# Design review: a helical minibinder against crustacean profilin

Target, the actin-binding protein profilin from Eumalacostraca: MSWNTYVENLENTNNVAKAAICGQDGSTWACSQGWNISPQEAQTLAAAFKDSSVLVEKGMFVGGERFVYLSGDDEVLRGRKGQTGLHVSKTKSAIIIGFYQDPTQPSQCAKEVDNVAEYLKSQNL

Starting binder, 88 residues: SIEELKEKYKEEIDAFMNYMADVLGLDGDEEEKKALNLAALYFVAVRIGNEDDQIFLHERYEKAFKKLVKKKGISEEKYEKFKKEFLQ

This is the structural model for those sequences.
């Protein structure tokens, strides 16, 4: 299964409006059409699982937009901007970024993104 | 101070309120907004480590939010999950 197929599957759930899968080094492996996530944005998110202080201070930047950092731990980061939001999960090799918007509830996006993360972890990725 | 929290963390407060409203299924009427605002202020105070504001806001937030949770019939499980996400 290609990385693009994972992004397409997330979009096809109708619970994730845009998705991306990035390596821990900030490289983009796959991303929704029209969404441009810089290496710096991805690297900052990948590093934040160990230390979220940058996100608390500066916010979460994805696709050139700033989201307020809501909460997170060593597995998940959550952001919010108006009626839109982010759910970011990590695996050994990657981070999976999901963007949701009305009428999608945060938990619906979270479930879809976390399912992909758990599958990749089961494959030692 | 509370006024300093409101001024400096306006975006954070708005984001917390919007997220909480979605998670709890709230429409954002005036009573709901007051309770959500107190909760958001409290969560910001906790996040930044402002002990004085935490003390002032804790009982006020708890009281307003418990009343809201009871009035809207929000389950104990849902309320505890909500708190866990912000107060870890």
């Amino acid at each position: 299964m290609s990385w693009n197929t994972y992004v397409e599957n997330l979009e096809n759930t109708n619970n994730v409006a845009k998705a991306a899968i990035c390596g821990q080094d900030g490289s983009t492996w796959a991303c929704s059409q029209g969404w441009n996530i810089s290496p710096q944005e991805a690297q900052t998110l990948a590093a934040a699982f160990k230390d979220s202080s940058v996100l608390v201070e500066k916010g979460m930047f994805v696709g050139g937009e700033r989201f307020v950092y809501l909460s997170g731990d060593d597995e998940v980061l959550r952001g919010r901007k108006g009626q839109t939001g982010l759910h970011v999960s990590k695996t050994k090799s990657a981070i999976i970024i999901g963007f949701y918007q009305d009428p999608t509830q945060p938990s619906q996006c979270a479930k879809e993104v976390d399912n992909v993360a758990e599958y990749l972890k089961s494959q030692n990725l | 101070s509370i006024e300093e929290l409101k001024e400096k963390y306006k975006e954070e407060i708005d984001a917390f309120m919007n997220y909480m409203a979605d998670v709890l299924g709230l429409d954002g009427d005036e009573e709901e907004k007051k309770a959500l605002n107190l909760a958001a202020l409290y969560f910001v105070a906790v996040r930044i480590g402002n002990e004085d504001d935490q003390i002032f806001l804790h009982e006020r937030y708890e009281k307003a939010f418990k009343k809201l949770v009871k009035k809207k019939g929000i389950s104990e499980e849902k309320y505890e999950k909500f708190k866990k996400e912000f107060l870890q």

The site centered on profilin's strand residues Arg66, Val68 to Ser71, Arg78 and Arg80, bordered by Val56, the Gly82–Gln83 loop and Gln105 to Ser107. From the binder's first helix, Glu11 and Glu12 initially formed salt bridges with Arg66, Ala15 lay against Val68 and Arg80, Phe16 and Tyr19 covered Leu70, and Asp22 paired with Arg80. Binder Arg47 in the second helix, and Glu85 and Phe86 in the fourth, completed the interface.

All structures and effects described here were predicted and evaluated at the interface by computation, not measured. Each step modified the current lead, the best binder up to that point.

## Step 1: p.Asn18Gln and p.Tyr19Trp

With p.Asn18Gln and p.Tyr19Trp, the binder was predicted to bind worse. Gln18 reached target Gly82, but Trp19, while keeping target Leu70 and Pro106, lost the tyrosine's packing against Arg80. Binder Phe86 also left Leu70, so the larger ring may have fitted poorly. The starting design remained the current lead.

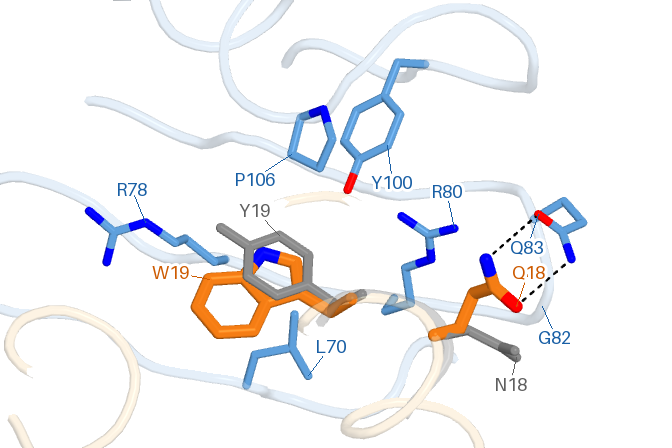
Binder p.Tyr19Trp and p.Asn18Gln, old side chains gray and new ones orange, with target residues including Leu70, Arg80, Gly82 and Pro106 in blue. In every panel, a dashed line is a polar contact in that particular model; the text counts only contacts that most of the models share.

## Step 2: p.Arg47Phe and p.Gln88Asn

The replacements p.Arg47Phe and p.Gln88Asn made the modelled interaction much weaker. Phe47 still lay against target Val56 and Tyr69, but its ring could not reproduce arginine's hydrogen bonds to the Tyr69 and Leu70 backbone. That loss probably outweighed a new bond from the binder's terminal Asn88 to the target Gly72 backbone.

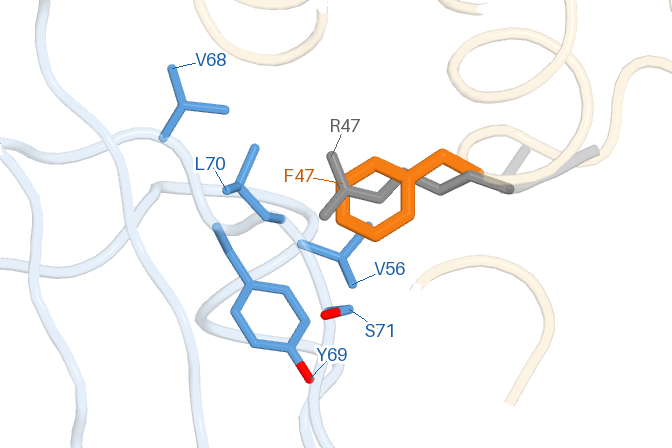
Binder p.Arg47Phe with target Val56, Tyr69 and Leu70.

## Step 3: p.Phe16Leu and p.Gln88Asn

Pairing p.Phe16Leu with p.Gln88Asn reduced predicted binding. The smaller Leu16 still met target Leu70, position 88 lost only a glancing contact with target Asp73, and binder Arg47 stopped packing against Tyr69. These modest shifts did not clearly explain the result.

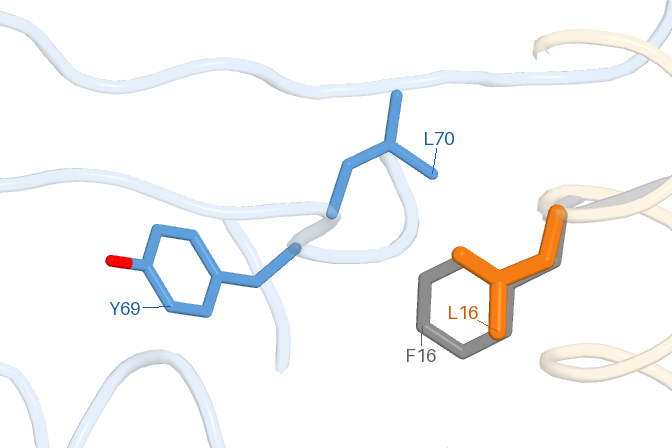
Binder p.Phe16Leu with target Tyr69 and Leu70.

## Step 4: p.Tyr19Trp and p.Asp22Asn

The variant with p.Tyr19Trp and p.Asp22Asn was predicted to bind far worse. It could not be placed reliably, leaving its contacts unknown. Removing the charge that paired with target Arg80 while enlarging a neighboring ring may have unseated the first helix.

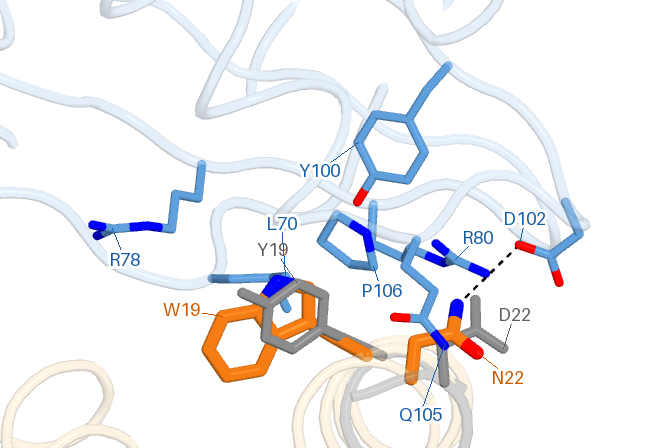
Binder p.Tyr19Trp and p.Asp22Asn with target Leu70, Arg80, Asp102 and Pro106.

## Step 5: p.Asp14Glu and p.Val23Glu

Together, p.Asp14Glu and p.Val23Glu improved predicted binding, and both entered the current lead. Val23 had only grazed target Gln105 and Pro106. The longer, polar Glu23 rested against Pro106 and Ser107 and hydrogen-bonded to the serine's backbone and side chain. Binder Asp22 gained a backbone hydrogen bond to Gln105, although Tyr19 slipped off target Arg80. Position 14 had no stable contact before or after, making Glu23 the likelier contributor, though it was not tested alone.

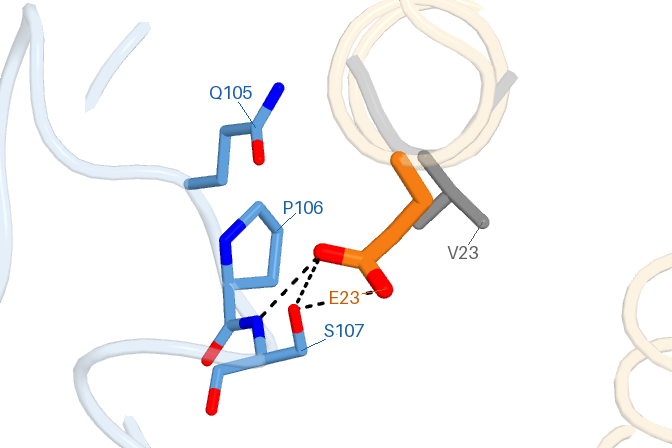
Binder p.Val23Glu with target Gln105, Pro106 and Ser107.

## Step 6: p.Glu11Asp and p.Glu23Phe

After p.Glu11Asp and p.Glu23Phe, the modelled interaction got weaker. Asp11 kept the charge but seemed too short to hold the salt bridge to target Arg66 or the packing against Val68. Phe23 gave up the hydrogen bonds to target Ser107 and merely brushed Gln105.

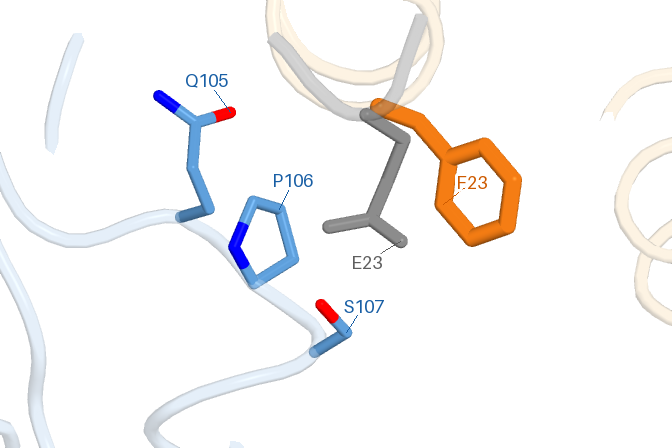
Binder p.Glu23Phe with target Gln105, Pro106 and Ser107.

## Step 7: p.Glu85Arg and p.Gln88Asn

Introducing p.Glu85Arg and p.Gln88Asn left predicted binding essentially unchanged, and neither was kept. Arg85 traded a salt bridge with target Arg78 for a close like charge, yet still packed there and formed a backbone hydrogen bond to target Ser71. Asn88 made no lasting contact. The salt bridge therefore appeared dispensable.

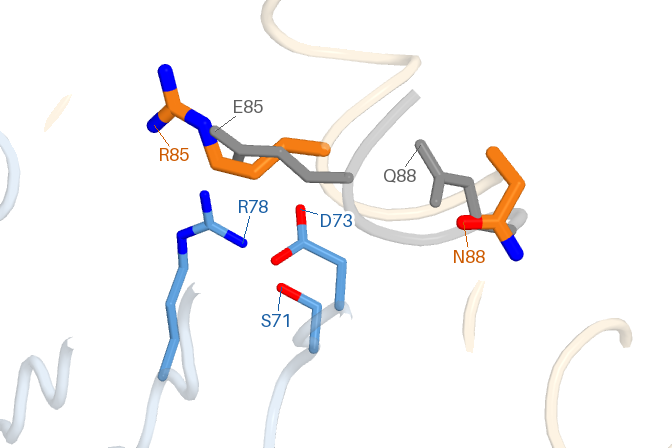
Binder p.Glu85Arg and p.Gln88Asn with target Ser71, Asp73 and Arg78.

## Step 8: p.Asn18Ser and p.Leu24Phe

With p.Asn18Ser and p.Leu24Phe, the modelled interaction got stronger, and this variant became the current lead. Ser18 kept asparagine's hydrogen bond to the target Gly82 backbone and added bonds to Arg80 and Gln83, its own backbone also engaging Arg80. The small side chain perhaps let the helix settle closer. Position 24 stayed off the target, but an indirect contribution remained possible.

Elsewhere, binder Tyr19, Phe43 and Phe86 gained packing against target Arg80, Leu70 and Arg78, respectively, while binder Glu12, Phe16 and Asp22 lost theirs against Val68, Leu70 and Pro106.

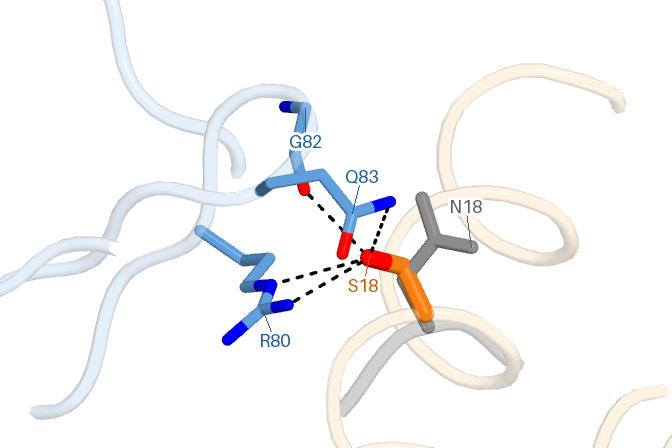
Binder p.Asn18Ser with target Arg80, Gly82 and Gln83.

## Step 9: p.Glu11Tyr and p.Arg47Phe

Combining p.Glu11Tyr and p.Arg47Phe sharply reduced predicted binding. Tyr11 lost the salt bridge to target Arg66 and hardly reached Val68. Phe47 preserved packing against target Val56 and Tyr69 but not the hydrogen bond to the Tyr69 backbone. Aromatic bulk seemed a poor substitute for these polar contacts.

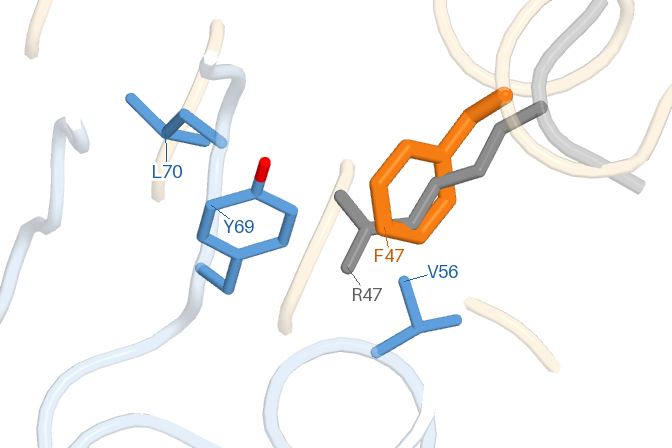
Binder p.Arg47Phe with target Val56, Tyr69 and Leu70.

## Step 10: p.Phe43Asn and p.Phe86Pro

A binder carrying p.Phe43Asn and p.Phe86Pro was predicted to bind much worse. Both rings had covered target Leu70, and neither replacement did. Proline may also have distorted the fourth helix, since neighboring Glu85 lost its backbone bond to target Ser71 and its packing against Arg78.

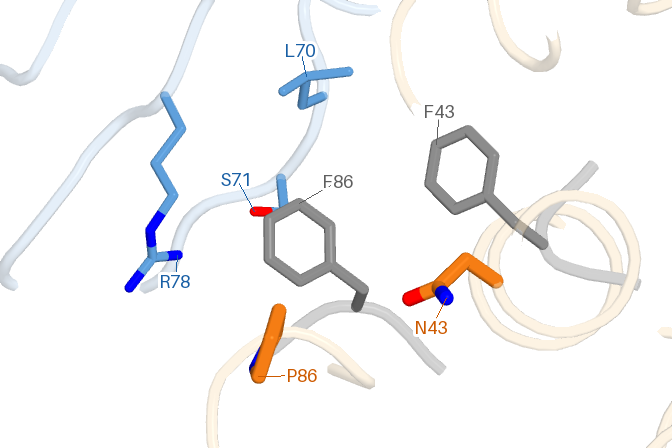
Binder p.Phe86Pro and p.Phe43Asn with target Leu70, Ser71 and Arg78.

## Step 11: p.Arg47Ala and p.Glu85Ile

The pair p.Arg47Ala and p.Glu85Ile weakened the modelled interaction. Ala47 could not reach target Val56 or Tyr69, and Ile85 leaned on target Arg78 without the former salt bridge or the backbone bond to Ser71. Gains elsewhere, including a hydrogen bond from binder Lys78 to target Gln105, apparently did not compensate.

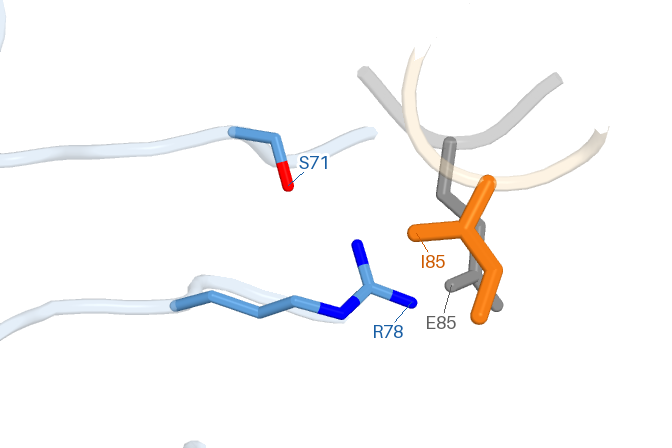
Binder p.Glu85Ile with target Ser71 and Arg78.

## Step 12: p.Ser18Glu and p.Asn37Lys

Following p.Ser18Glu and p.Asn37Lys, predicted binding was reduced. Glu18 lost serine's hydrogen bonds to target Arg80, Gly82 and Gln83, suggesting that fit mattered more here than a charge complementary to Arg80. Position 37, in the second helix, engaged the target in neither form.

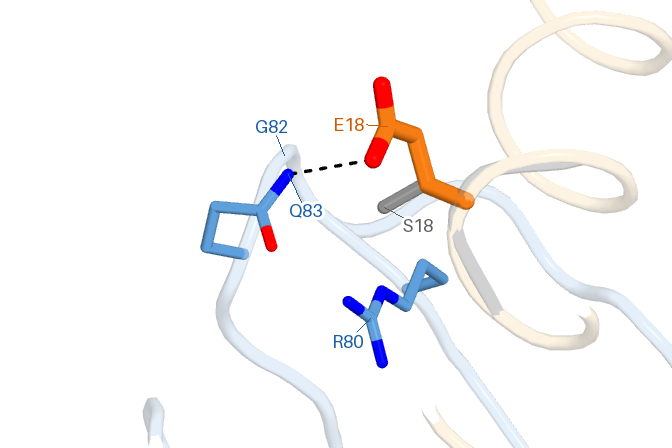
Binder p.Ser18Glu with target Arg80, Gly82 and Gln83.

## Step 13: p.Ser18Glu and p.Glu23Tyr

When p.Ser18Glu came with p.Glu23Tyr, the modelled interaction got far weaker. Glu18 only rested against target Gly82, and Tyr23 skimmed Pro106 without bonding to Ser107. Losing both positions' hydrogen bonds at once plausibly explained the large drop.

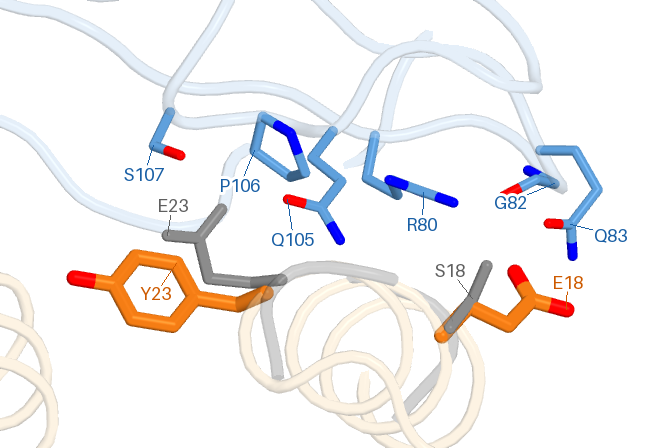
Binder p.Ser18Glu and p.Glu23Tyr with target Arg80, Gly82, Pro106 and Ser107.

## Step 14: p.Phe16Tyr and p.Glu85Gln

With p.Phe16Tyr and p.Glu85Gln, predicted binding stayed about the same, and the current lead was retained. Where Phe16 had grazed target Leu70, Tyr16 packed against it and bonded to its backbone. Gln85 lost the salt bridge but kept its packing against target Arg78. Binder Phe43 and Arg47 lost packing against Leu70 and Tyr69, respectively, so gains and losses may have cancelled.

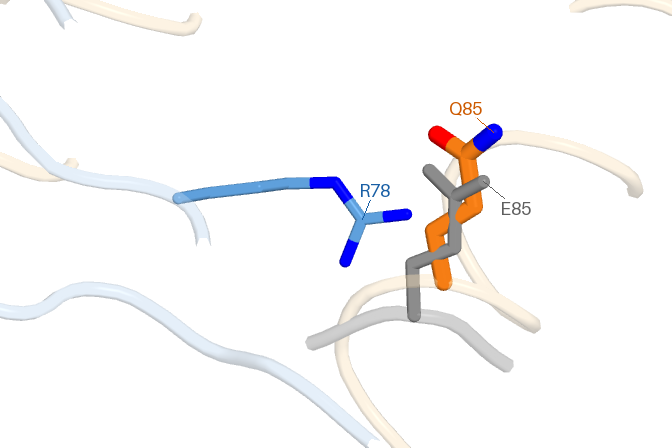
Binder p.Glu85Gln with target Arg78.

## Step 15: p.Ala15Trp and p.Gly25Thr

The replacements p.Ala15Trp and p.Gly25Thr greatly reduced predicted binding. No dependable bound arrangement emerged. Ala15 had sat against target Val68 and Arg80, where tryptophan probably lacked room, although replacing the flexible, noncontacting Gly25 could also have strained a binder loop.

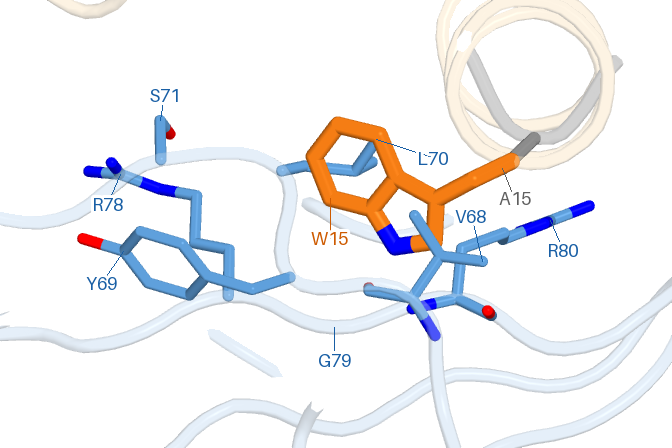
Binder p.Ala15Trp, laid onto the earlier design's pose, with target Val68, Leu70 and Arg80.

## Step 16: p.Phe43Ile and p.Phe86Arg

With p.Phe43Ile and p.Phe86Arg, the design was predicted to bind far worse. Ile43, though hydrophobic, failed to reach target Leu70. Arg86 also left Leu70 and put a positive charge beside target Arg78. As in step 10, removing both rings from this nonpolar patch appeared costly.

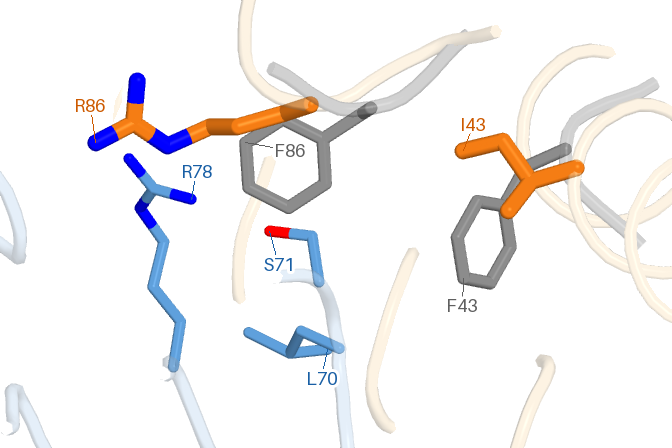
Binder p.Phe86Arg and p.Phe43Ile with target Leu70, Ser71 and Arg78.

## Step 17: p.Glu23Ile and p.Arg47Ala

Making p.Glu23Ile and p.Arg47Ala left the modelled interaction much weaker. Ile23 retained packing against target Pro106 but lost the bonds to Ser107, while Ala47 lost target Tyr69 and scarcely met Val56. A salt bridge gained between binder Glu12 and target Arg66 was seemingly not enough.

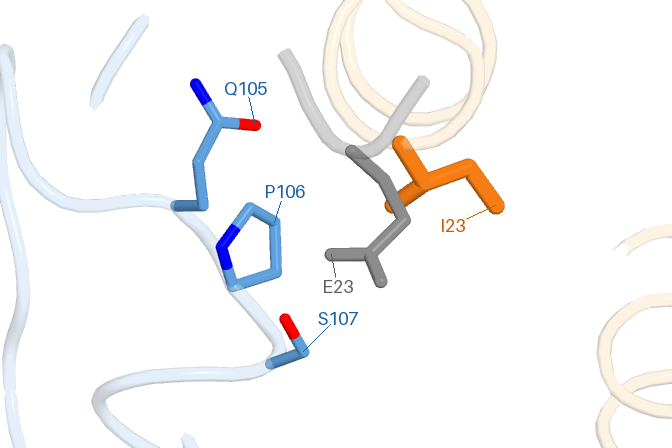
Binder p.Glu23Ile with target Gln105, Pro106 and Ser107.

## Step 18: p.Glu11Asp and p.Glu23Tyr

The combination of p.Glu11Asp and p.Glu23Tyr was predicted to bind worse. Asp11 again fell short of target Arg66, and Tyr23, despite its hydroxyl, formed none of glutamate's hydrogen bonds to target Ser107. Length and shape seemed to matter alongside polarity.

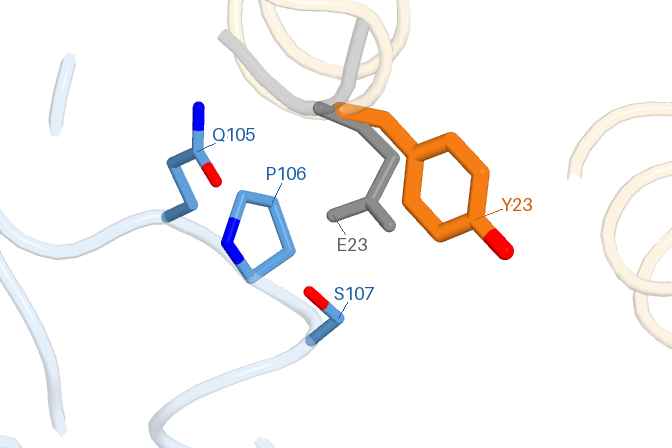
Binder p.Glu23Tyr with target Gln105, Pro106 and Ser107.

## Step 19: p.Ser18Asp and p.Tyr19Lys

After p.Ser18Asp and p.Tyr19Lys, predicted binding was severely reduced. The binder's placement was too uncertain to assign contacts. Plausibly, Asp18 disrupted serine's hydrogen bonds and Lys19 could not replace the ring lying against target Leu70, Arg80 and Pro106.

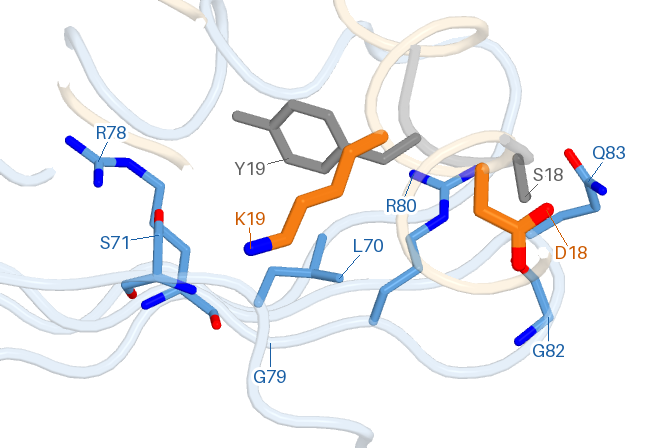
Binder p.Tyr19Lys and p.Ser18Asp, laid onto the earlier design's pose, with target Leu70, Arg80, Gly82 and Gln83.

## The resulting design

The best design came from step 8 and carried p.Asp14Glu, p.Asn18Ser, p.Val23Glu and p.Leu24Phe. It was predicted to bind far better than the start, with a confidently modelled interface.

Final sequence: SIEELKEKYKEEIEAFMSYMADEFGLDGDEEEKKALNLAALYFVAVRIGNEDDQIFLHERYEKAFKKLVKKKGISEEKYEKFKKEFLQ

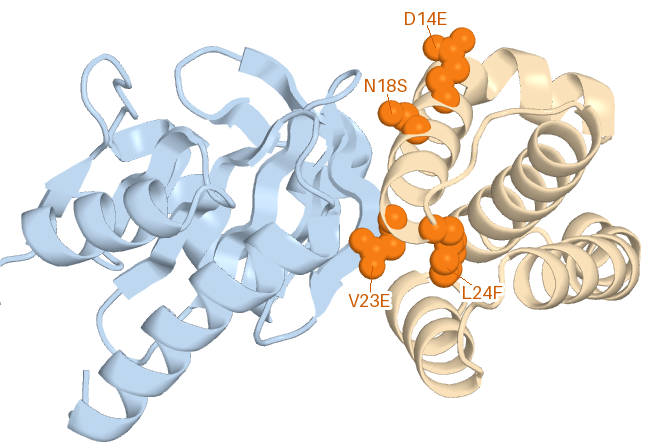
The whole final complex, with profilin pale blue, the binder pale orange and side chains that differ from the start as orange spheres.

## What the predictions favored

Because replacements came in pairs, these preferences were inferences. The predictions favored aromatic cover over target Leu70, supplied by binder Tyr19, Phe43 and Phe86, with a small Ala15 against target Val68 and Arg80.

Around that center, they favored polar side chains of suitable reach: glutamate at binder position 11 for target Arg66, a compact serine at 18 for Arg80, Gly82 and Gln83, aspartate at 22 for Arg80, glutamate at 23 for Ser107, and arginine at 47 for the Tyr69 backbone. Binder position 85 appeared more tolerant, accepting arginine or glutamine, and position 16 accepted tyrosine.

The predictions argued against tryptophan at binder positions 15 or 19, lysine at 19, longer or acidic residues at 18, shortening Glu11, neutralizing Asp22, nonpolar or aromatic residues at 23 or 47, and stripping the rings from 43 and 86 together.